# Designing a minibinder for a 2-oxoacid dehydrogenase acyltransferase domain

The target is a eukaryotic 2-oxoacid dehydrogenase acyltransferase catalytic domain-containing protein.

Target sequence: MKLREDLNSFGKSSKAGDYKLSLNDFIIKAAGLALRAVPEVNSSWRGDSIRRYNSVHINVAVNTSKGLLTPIVKDVDKIGLKGISMSVKEKAARAVEGKSTMEDLQSGTFTISNLGMFGISQFAAVINPPQAAILAVGTTKRVPTIIDGKVEASNILSVTLSADHRVVDGAVGAQWLQVFKDLLENPIKFLL

Starting binder: MLAVLHYEPLPDGFYTISLFMIDNEKYKDNAVKVEFEKDEDGKLIMIIFYREDGKIVKDILKL

The predicted pose of the binder on its target:
Amino acid sequence: MKLREDLNSFGKSSKAGDYKLSLNDFIIKAAGLALRAVPEVNSSWRGDSIRRYNSVHINVAVNTSKGLLTPIVKDVDKIGLKGISMSVKEKAARAVEGKSTMEDLQSGTFTISNLGMFGISQFAAVINPPQAAILAVGTTKRVPTIIDGKVEASNILSVTLSADHRVVDGAVGAQWLQVFKDLLENPIKFLL
Amino acid sequence: MLAVLHYEPLPDGFYTISLFMIDNEKYKDNAVKVEFEKDEDGKLIMIIFYREDGKIVKDILKL
Repeated sequence: MKLREDLNSFGKSSKAGDYKLSLNDFIIKAAGLALRAVPEVNSSWRGDSIRRYNSVHINVAVNTSKGLLTPIVKDVDKIGLKGISMSVKEKAARAVEGKSTMEDLQSGTFTISNLGMFGISQFAAVINPPQAAILAVGTTKRVPTIIDGKVEASNILSVTLSADHRVVDGAVGAQWLQVFKDLLENPIKFLL
Repeated sequence: MLAVLHYEPLPDGFYTISLFMIDNEKYKDNAVKVEFEKDEDGKLIMIIFYREDGKIVKDILKL
């Protein structure tokens, strides 16, 4: 992602300290903005009704020695990439050290599970109740493609949205992913 | 970058949609049609793209 490289270069020259944006930071931000744009996904099933959340808070999965924890990143639609990156790093470090606070582990409105560090290229995650959806993020993979009759290699990234059809019908889920895709392709839109 | 969606229904009213984002310079958002192939166990193994480049051209991505 070209914008990520540009922002990382700027960050090294700024007085904000040494920070490096990851692809995961962009994915979290894009998901948060997509939840604002397609708010039906930013919802929960309440047994007999649907609750739509006004805020966008994303639980980001962290694997620890004692199991999976999902610390919260609050207000993802409103904070910048640096704020997201610092929040994730801080809360992931506490989670790994077994020092997560009750506030860290609050239930958000949506969940992202990224297993790319384990080399998993594609998977489906289990929804974190009562949330209506979860995004699974795989590792980038270099795959063979046949283009114009010639074998080439292409980089592929796959993400999988799991959703409760009672809350998020298939068309709405697809719309969310289209917005998510547009944001990742044009991350300058994060600044608008 | 070319993006492809694959829908899969699950039991009990759940489903997944997978988004495959392919970073290849020749895929400049001009795909006309996409097909999927699965193995005998239902696992997705191939994405087939049809694009216009003066005519309809078939490209293959093996997963």

All structures and effects on binding here are computed predictions, not measurements.

## F14N + Y15H + I22M

Binder Phe14 rests against target Ile127 and Asp164, binder Tyr15 against target Ala163 and the His165–Gly170 region, and binder Ile22 against target Ile156. What does replacing all three do?

Prediction: The variant scores level with the start, which is retained. His15 keeps the backbone hydrogen bond to target Ala163 and part of the ring packing, which may suffice. Asn14 and Met22 shift to target Ala163 and Ser154, respectively.

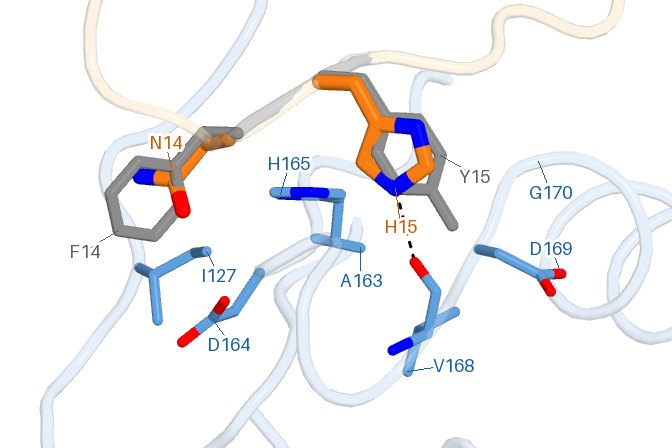
Y15H and F14N (old side chains gray, new orange) beside target Ile127, Ala163 and His165 (blue). Here and below, any dashes link polar atoms that lie close in one sampled model; the description keeps to bonds found in a majority of the models.

## L19I + D29I + D59E

Binder Leu19 touches target Val159 and Leu177. Binder Asp29 has no steady contact, and Asp59 meets target Ile147 and Asp148. How do two isoleucines and a glutamate fare?

Prediction: They score far below the start, with no reliably placed complex. Isoleucine's branch near the backbone may fit poorly at 19, but that replacement is not isolated.

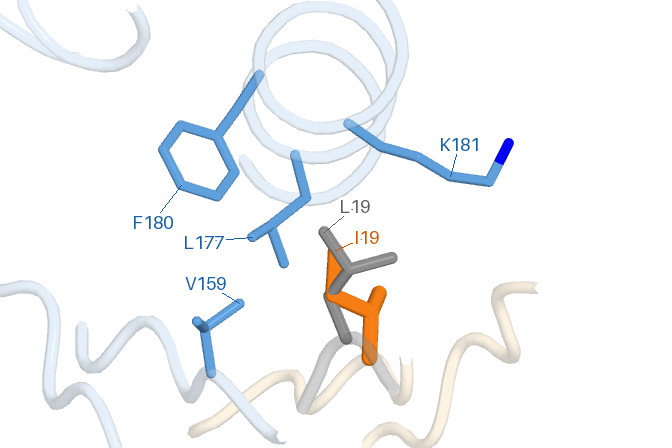
L19I with target Val159 and Leu177.

## I17R + L19M + Y27F + L63M

Binder Ile17 and Leu19 face the target helix around Leu177. Tyr27 touches target Ile147, and Leu63 grazes target Lys141 and Ile156. What follows from replacing them?

Prediction: The set is predicted to diminish binding. Arg17 hydrogen-bonds to the backbone of target Gly170, but Met19 loses packing against target Val159, and salt bridges to target Asp148 disappear. Charge in a nonpolar site may contribute.

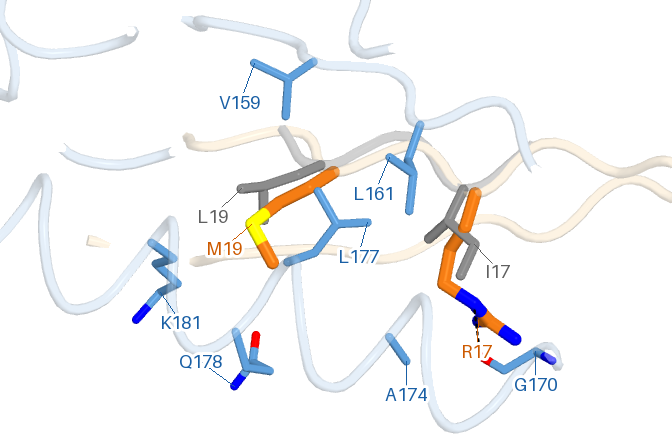
I17R and L19M with target Val159, Gly170 and Leu177.

## M1I + Y7A + L19Q + K58M

Binder Met1 touches target Glu185, Leu19 spans target Val159 and Leu177, and binder Tyr7 and Lys58 only brush the surface. How does this combination compare?

Prediction: It scores below the start. Gln19 hydrogen-bonds to the backbone of target Leu177 but stops packing against Val159, possibly a poor trade. The binder's 26–27 loop also loses contacts.

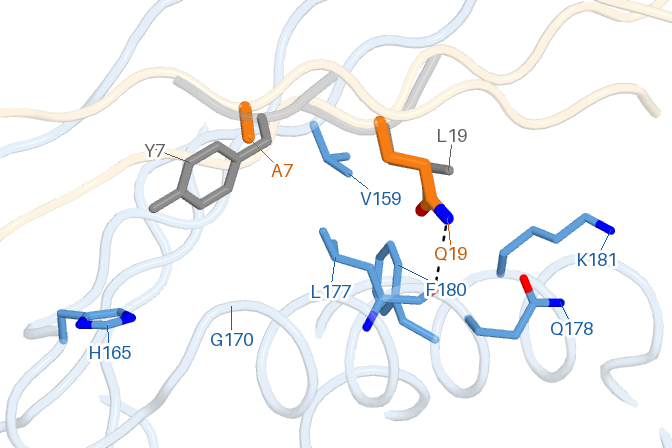
L19Q and Y7A with target Val159, His165 and Leu177.

## S18T + L19F + K26R

Binder Ser18 hydrogen-bonds to target Gln122 and Thr160, Leu19 meets target Val159 and Leu177, and Lys26 pairs with target Asp148 and Glu152. What if all three grow?

Prediction: Binding is predicted to diminish sharply, and no dependable pose emerges. Phenylalanine may be too bulky between the target's strand and helix.

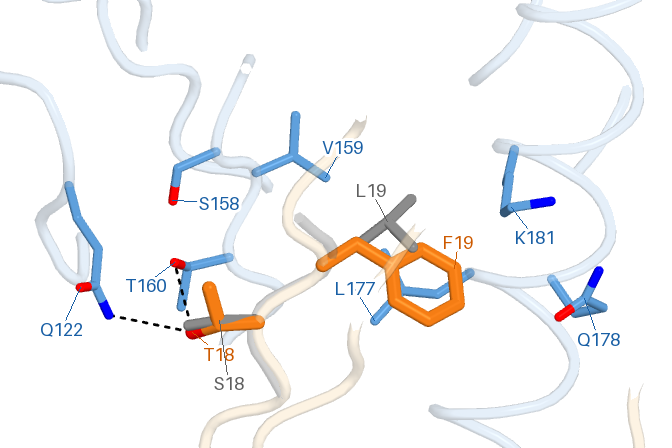
L19F and S18T with target Gln122, Val159, Thr160 and Leu177.

## S18T

What if only binder Ser18, the partner of target Gln122 and Thr160, becomes threonine?

Prediction: The variant scores above the start and becomes the best design so far. Thr18 keeps the hydrogen bond to target Thr160 and packs against Gln122. Its extra methyl and preference for strands may help in this background. The previous loss therefore probably involves L19F or K26R.

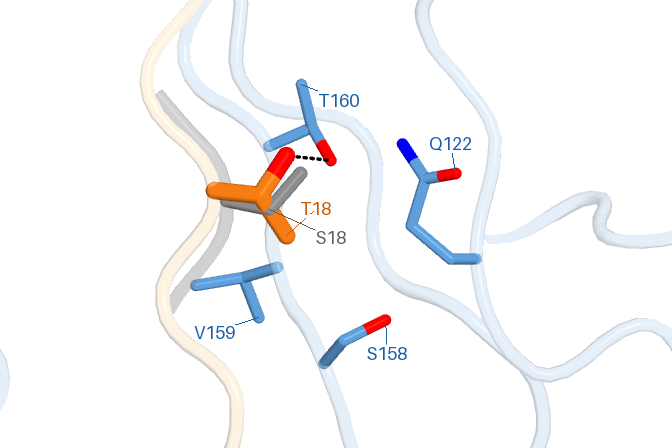
S18T with target Gln122 and Thr160.

## T18S + E52K + V57I

Binder Thr18 contacts target Gln122 and Thr160, Val57 touches target Ile147, and Glu52 has no steady partner. What does restoring serine alongside two other replacements do?

Prediction: It scores below the best design so far. Ser18 regains its original hydrogen bonds, Lys52 stays free, and Ile57 only skims target Asp148. These contacts single out no cause.

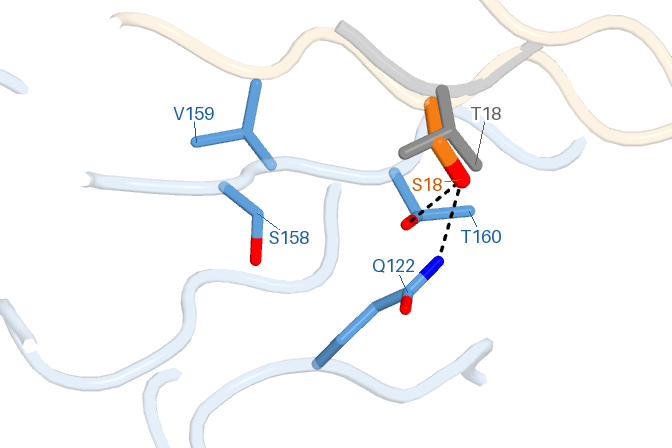
T18S with target Gln122 and Thr160.

## L19T

Binder Leu19 now lies against target Val159 and Lys181. How does threonine compare?

Prediction: This replacement alone is predicted to diminish binding greatly. Thr19 keeps its backbone hydrogen bond but packs only against target Leu177, and the binder's N-terminal contacts shift. The site probably needs leucine's nonpolar reach and shape.

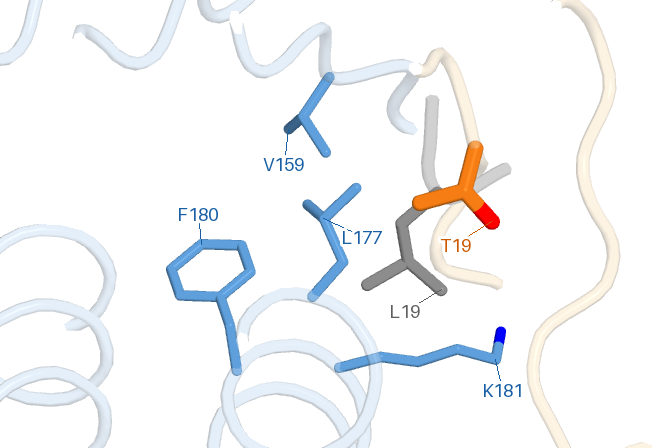
L19T with target Val159, Leu177 and Lys181.

## Y15Q

Binder Tyr15 lies among target Ala163, His165, Val168, Asp169 and Gly170, hydrogen-bonding to the backbone of Val168 and Asp169. What happens with glutamine?

Prediction: The variant scores far below the best design so far. Gln15 keeps its backbone pairing but packs only against target His165, suggesting that this site needs a ring.

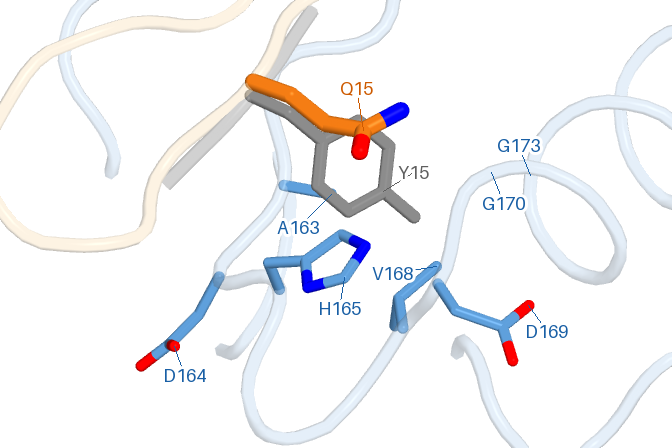
Y15Q with target Ala163, His165 and Val168.

## Y15F + E52K + V57I + D59V

Binder Tyr15 hydrogen-bonds to target Val168 and Asp169, Val57 touches target Ile147, and Asp59 contacts target Val143 and Thr145. Binder Glu52 is free. How do these replacements fare together?

Prediction: They are predicted to boost binding, and all are carried forward. Phe15 preserves the ring packing, so the hydroxyl seems dispensable. Ile57 stays on target Ile147, Val59 makes only glancing contacts, and binder Lys55 gains a salt bridge to target Asp148. Less negative charge near that aspartate may help, though no replacement is isolated.

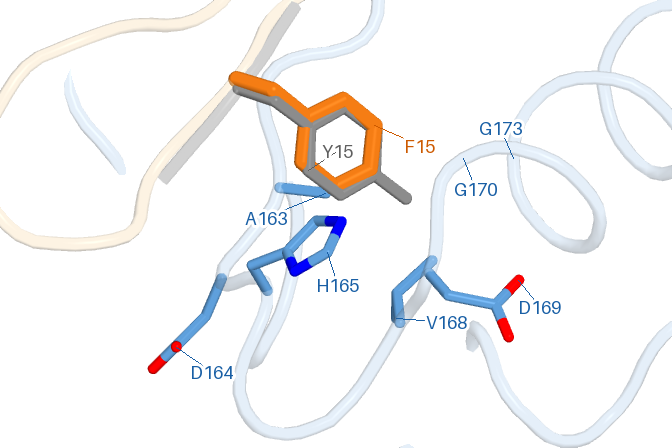
Y15F with target Ala163, His165, Val168 and Asp169.

## L63P

The binder's C-terminal Leu63 has no lasting target contact. Does proline matter here?

Prediction: The variant scores about the same and is not kept. Pro63 is also unengaged, which probably explains the tolerance, although binder Asn24 loses its hydrogen bond to target Ser154.

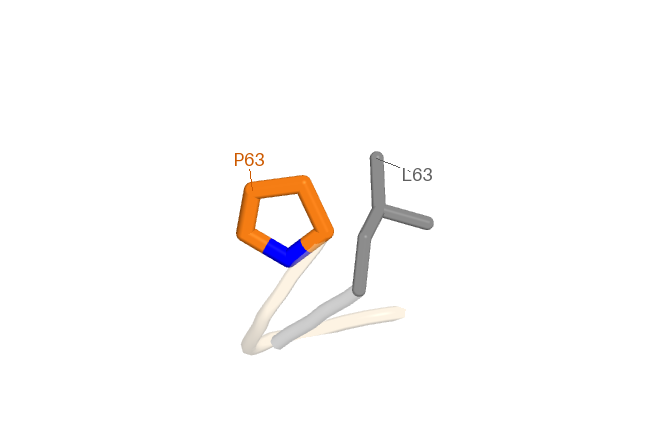
L63P, with no target residue close enough to draw.

## T18S

Binder Thr18 now hydrogen-bonds to target Gln122 and Thr160 and leans on Gln122. What does serine alone do?

Prediction: Modelled binding is essentially unchanged, and threonine stays. Ser18 makes the same hydrogen bonds, so the methyl's earlier advantage appears to depend on context.

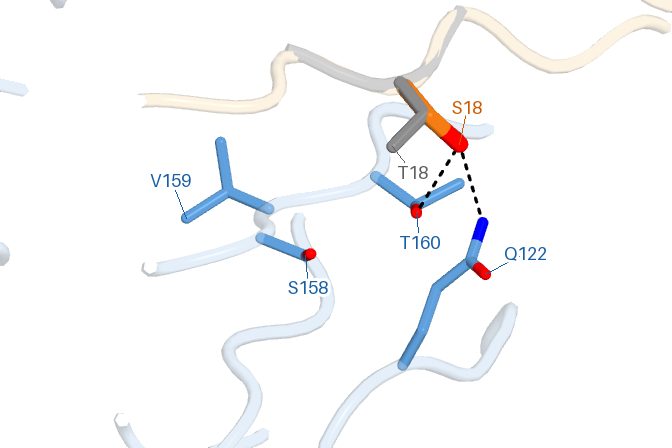
T18S beside target Gln122 and Thr160.

## A31P + K43E + F49L

Binder loop residues Ala31 and Lys43 and strand residue Phe49 make no steady target contact. What comes of replacing them?

Prediction: The variant scores above the best design so far and takes its place. The new residues also stay off the target, but binder Asn24 gains a hydrogen bond to the backbone of target Ala153, and Arg51 a salt bridge to target Asp148. The effect is presumably indirect, through the binder's fold.

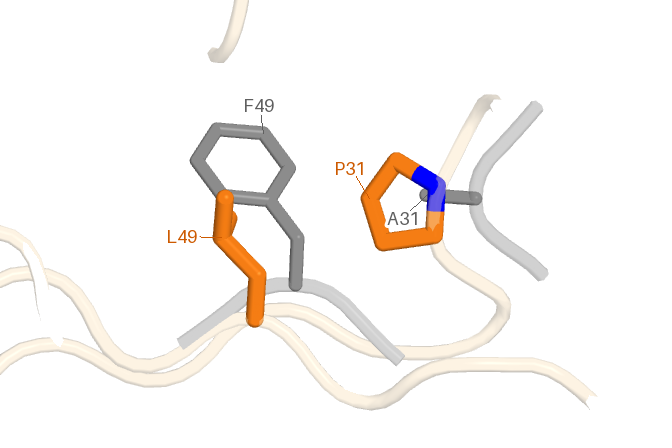
A31P and F49L, with no target residue close enough to draw.

## T18H + L49F + I57K

Binder Thr18 meets target Gln122 and Thr160, Ile57 touches target Ile147, and Leu49 lies off the interface. How do histidine at 18, phenylalanine at 49 and lysine at 57 compare?

Prediction: They score far below the best design so far. His18 still hydrogen-bonds to target Thr160, and Lys57 pairs with target Asp148 instead of touching Ile147. Binder Met21 loses its packing against target Leu157 and Val159. Lost nonpolar contact may outweigh the salt bridge.

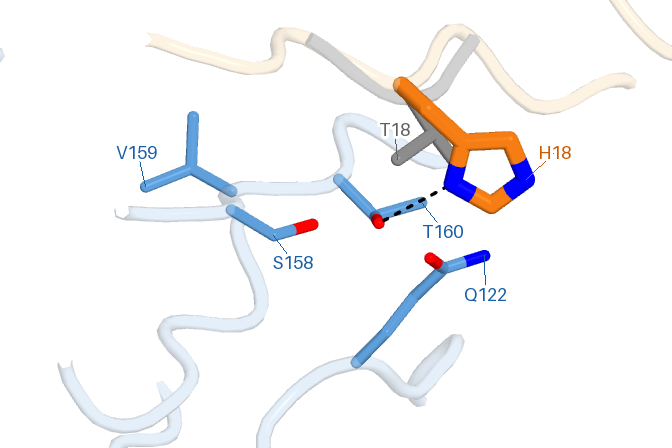
T18H with target Gln122 and Thr160.

## I57K

Binder Ile57 rests on target Ile147. What does lysine do by itself?

Prediction: It is predicted to diminish binding strongly. Lys57 merely grazes target Asp148, and binder Lys58 and Ile60 lose their backbone hydrogen bonds to target Ile146 and Pro144. A nonpolar residue at 57 probably holds this strand in place.

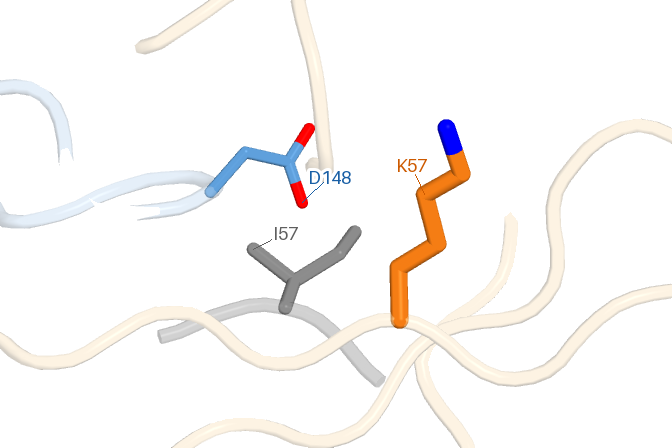
I57K near target Asp148, with the old binder laid onto the new pose.

## G13A + R51Y + I56V + K58N

Binder Gly13 pairs its backbone with target His165, and Arg51 forms a salt bridge with target Asp148. Binder Lys58 lies against target Ile146, which Ile56 brushes. What is the combined effect?

Prediction: The variant scores far below the best design so far. Ala13 and Asn58 keep their backbone hydrogen bonds, but the salt bridge at 51 and the packing at 58 vanish. Those losses, or strain from replacing a loop glycine, could be responsible.

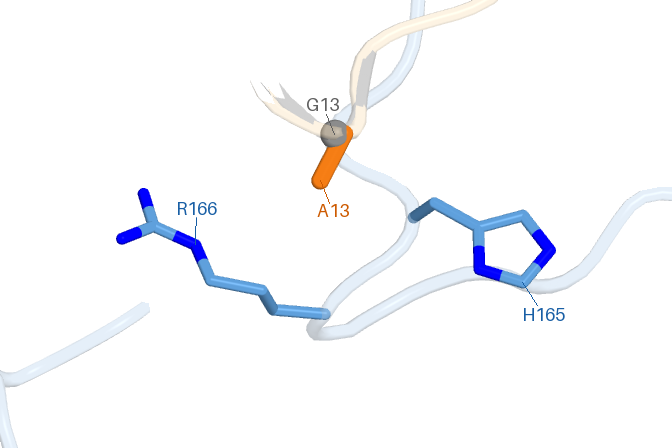
G13A with target His165 and Arg166.

## I17M + M21W + D23Y

Binder Ile17 lines the target helix from Gly170 to Leu177, Met21 touches target Leu157, Val159 and Leu184, and Asp23 pairs with target Asn155. How do longer or larger side chains fare?

Prediction: Binding is predicted to diminish greatly. Trp21 adds contacts with target Phe180, Lys181 and Glu185, and Tyr23 reaches target Lys2. However, binder Leu19 and Phe20 lose packing against target Leu177 and Ile156, so added bulk may displace its neighbors.

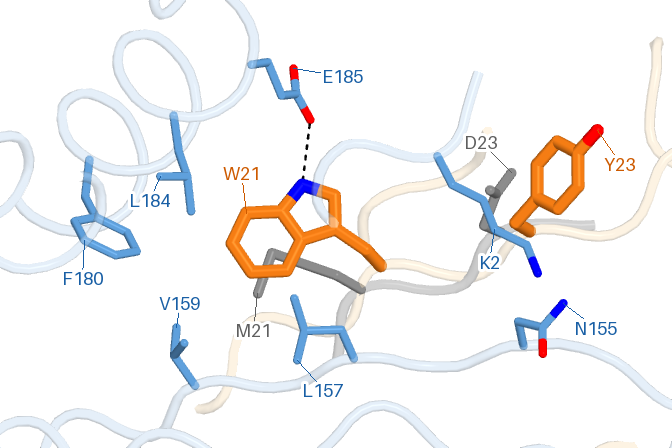
M21W and D23Y with target Lys2, Asn155, Leu157 and Phe180.

## M21P + K26R + Y27V + I60W

Binder Met21 and Ile60 pack against, and pair backbones with, target Leu157 and Pro144, respectively. Lys26 forms a salt bridge with target Glu152, and Tyr27 skims target Ile147. What happens when all four change?

Prediction: The variant scores far below the best design so far and cannot be placed with confidence. Proline lacks the backbone NH used in strand pairing, a plausible but unisolated cause.

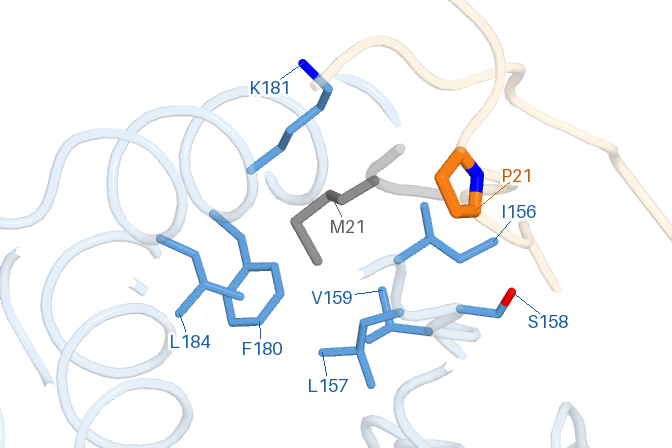
M21P with target Leu157, Val159 and Leu184.

## The resulting design

The best design overall carries Y15F + S18T + A31P + K43E + F49L + E52K + V57I + D59V. It scores far above the start, with a confidently predicted interface.

Final binder: MLAVLHYEPLPDGFFTITLFMIDNEKYKDNPVKVEFEKDEDGELIMIILYRKDGKIIKVILKL

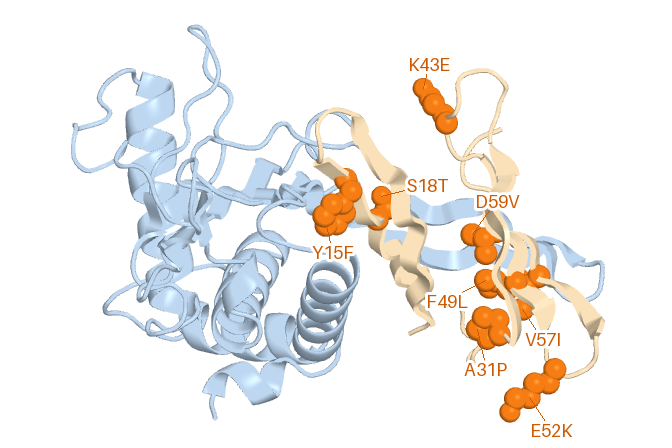
The whole final complex, target pale blue and binder pale orange, with side chains that differ from the start as orange spheres.

## What this target wants

The predictions favor a binder that pairs backbones along two stretches: binder 13–23 with target Asn155–His165, and binder 58–60 with target Pro144–Ile146.

Along the first, they favor a ring at binder position 15 and moderately sized nonpolar side chains at Ile17, Leu19 and Met21, which lie against the target's strand and helix. Every variant that replaces Leu19 scores lower, although only threonine is tried alone. Binder position 18 suits a small hydroxyl side chain facing target Gln122 and Thr160.

Around the second, they favor valine or isoleucine at binder 57 against target Ile147, with positive binder residues near target Asp148 and Glu152.

They disfavor glutamine at binder 15, threonine at 19 and lysine at 57. Combined replacements also suggest avoiding charge at 17 and proline or tryptophan at 21. Extra contacts do not appear to compensate for disturbing the packing along the paired strands.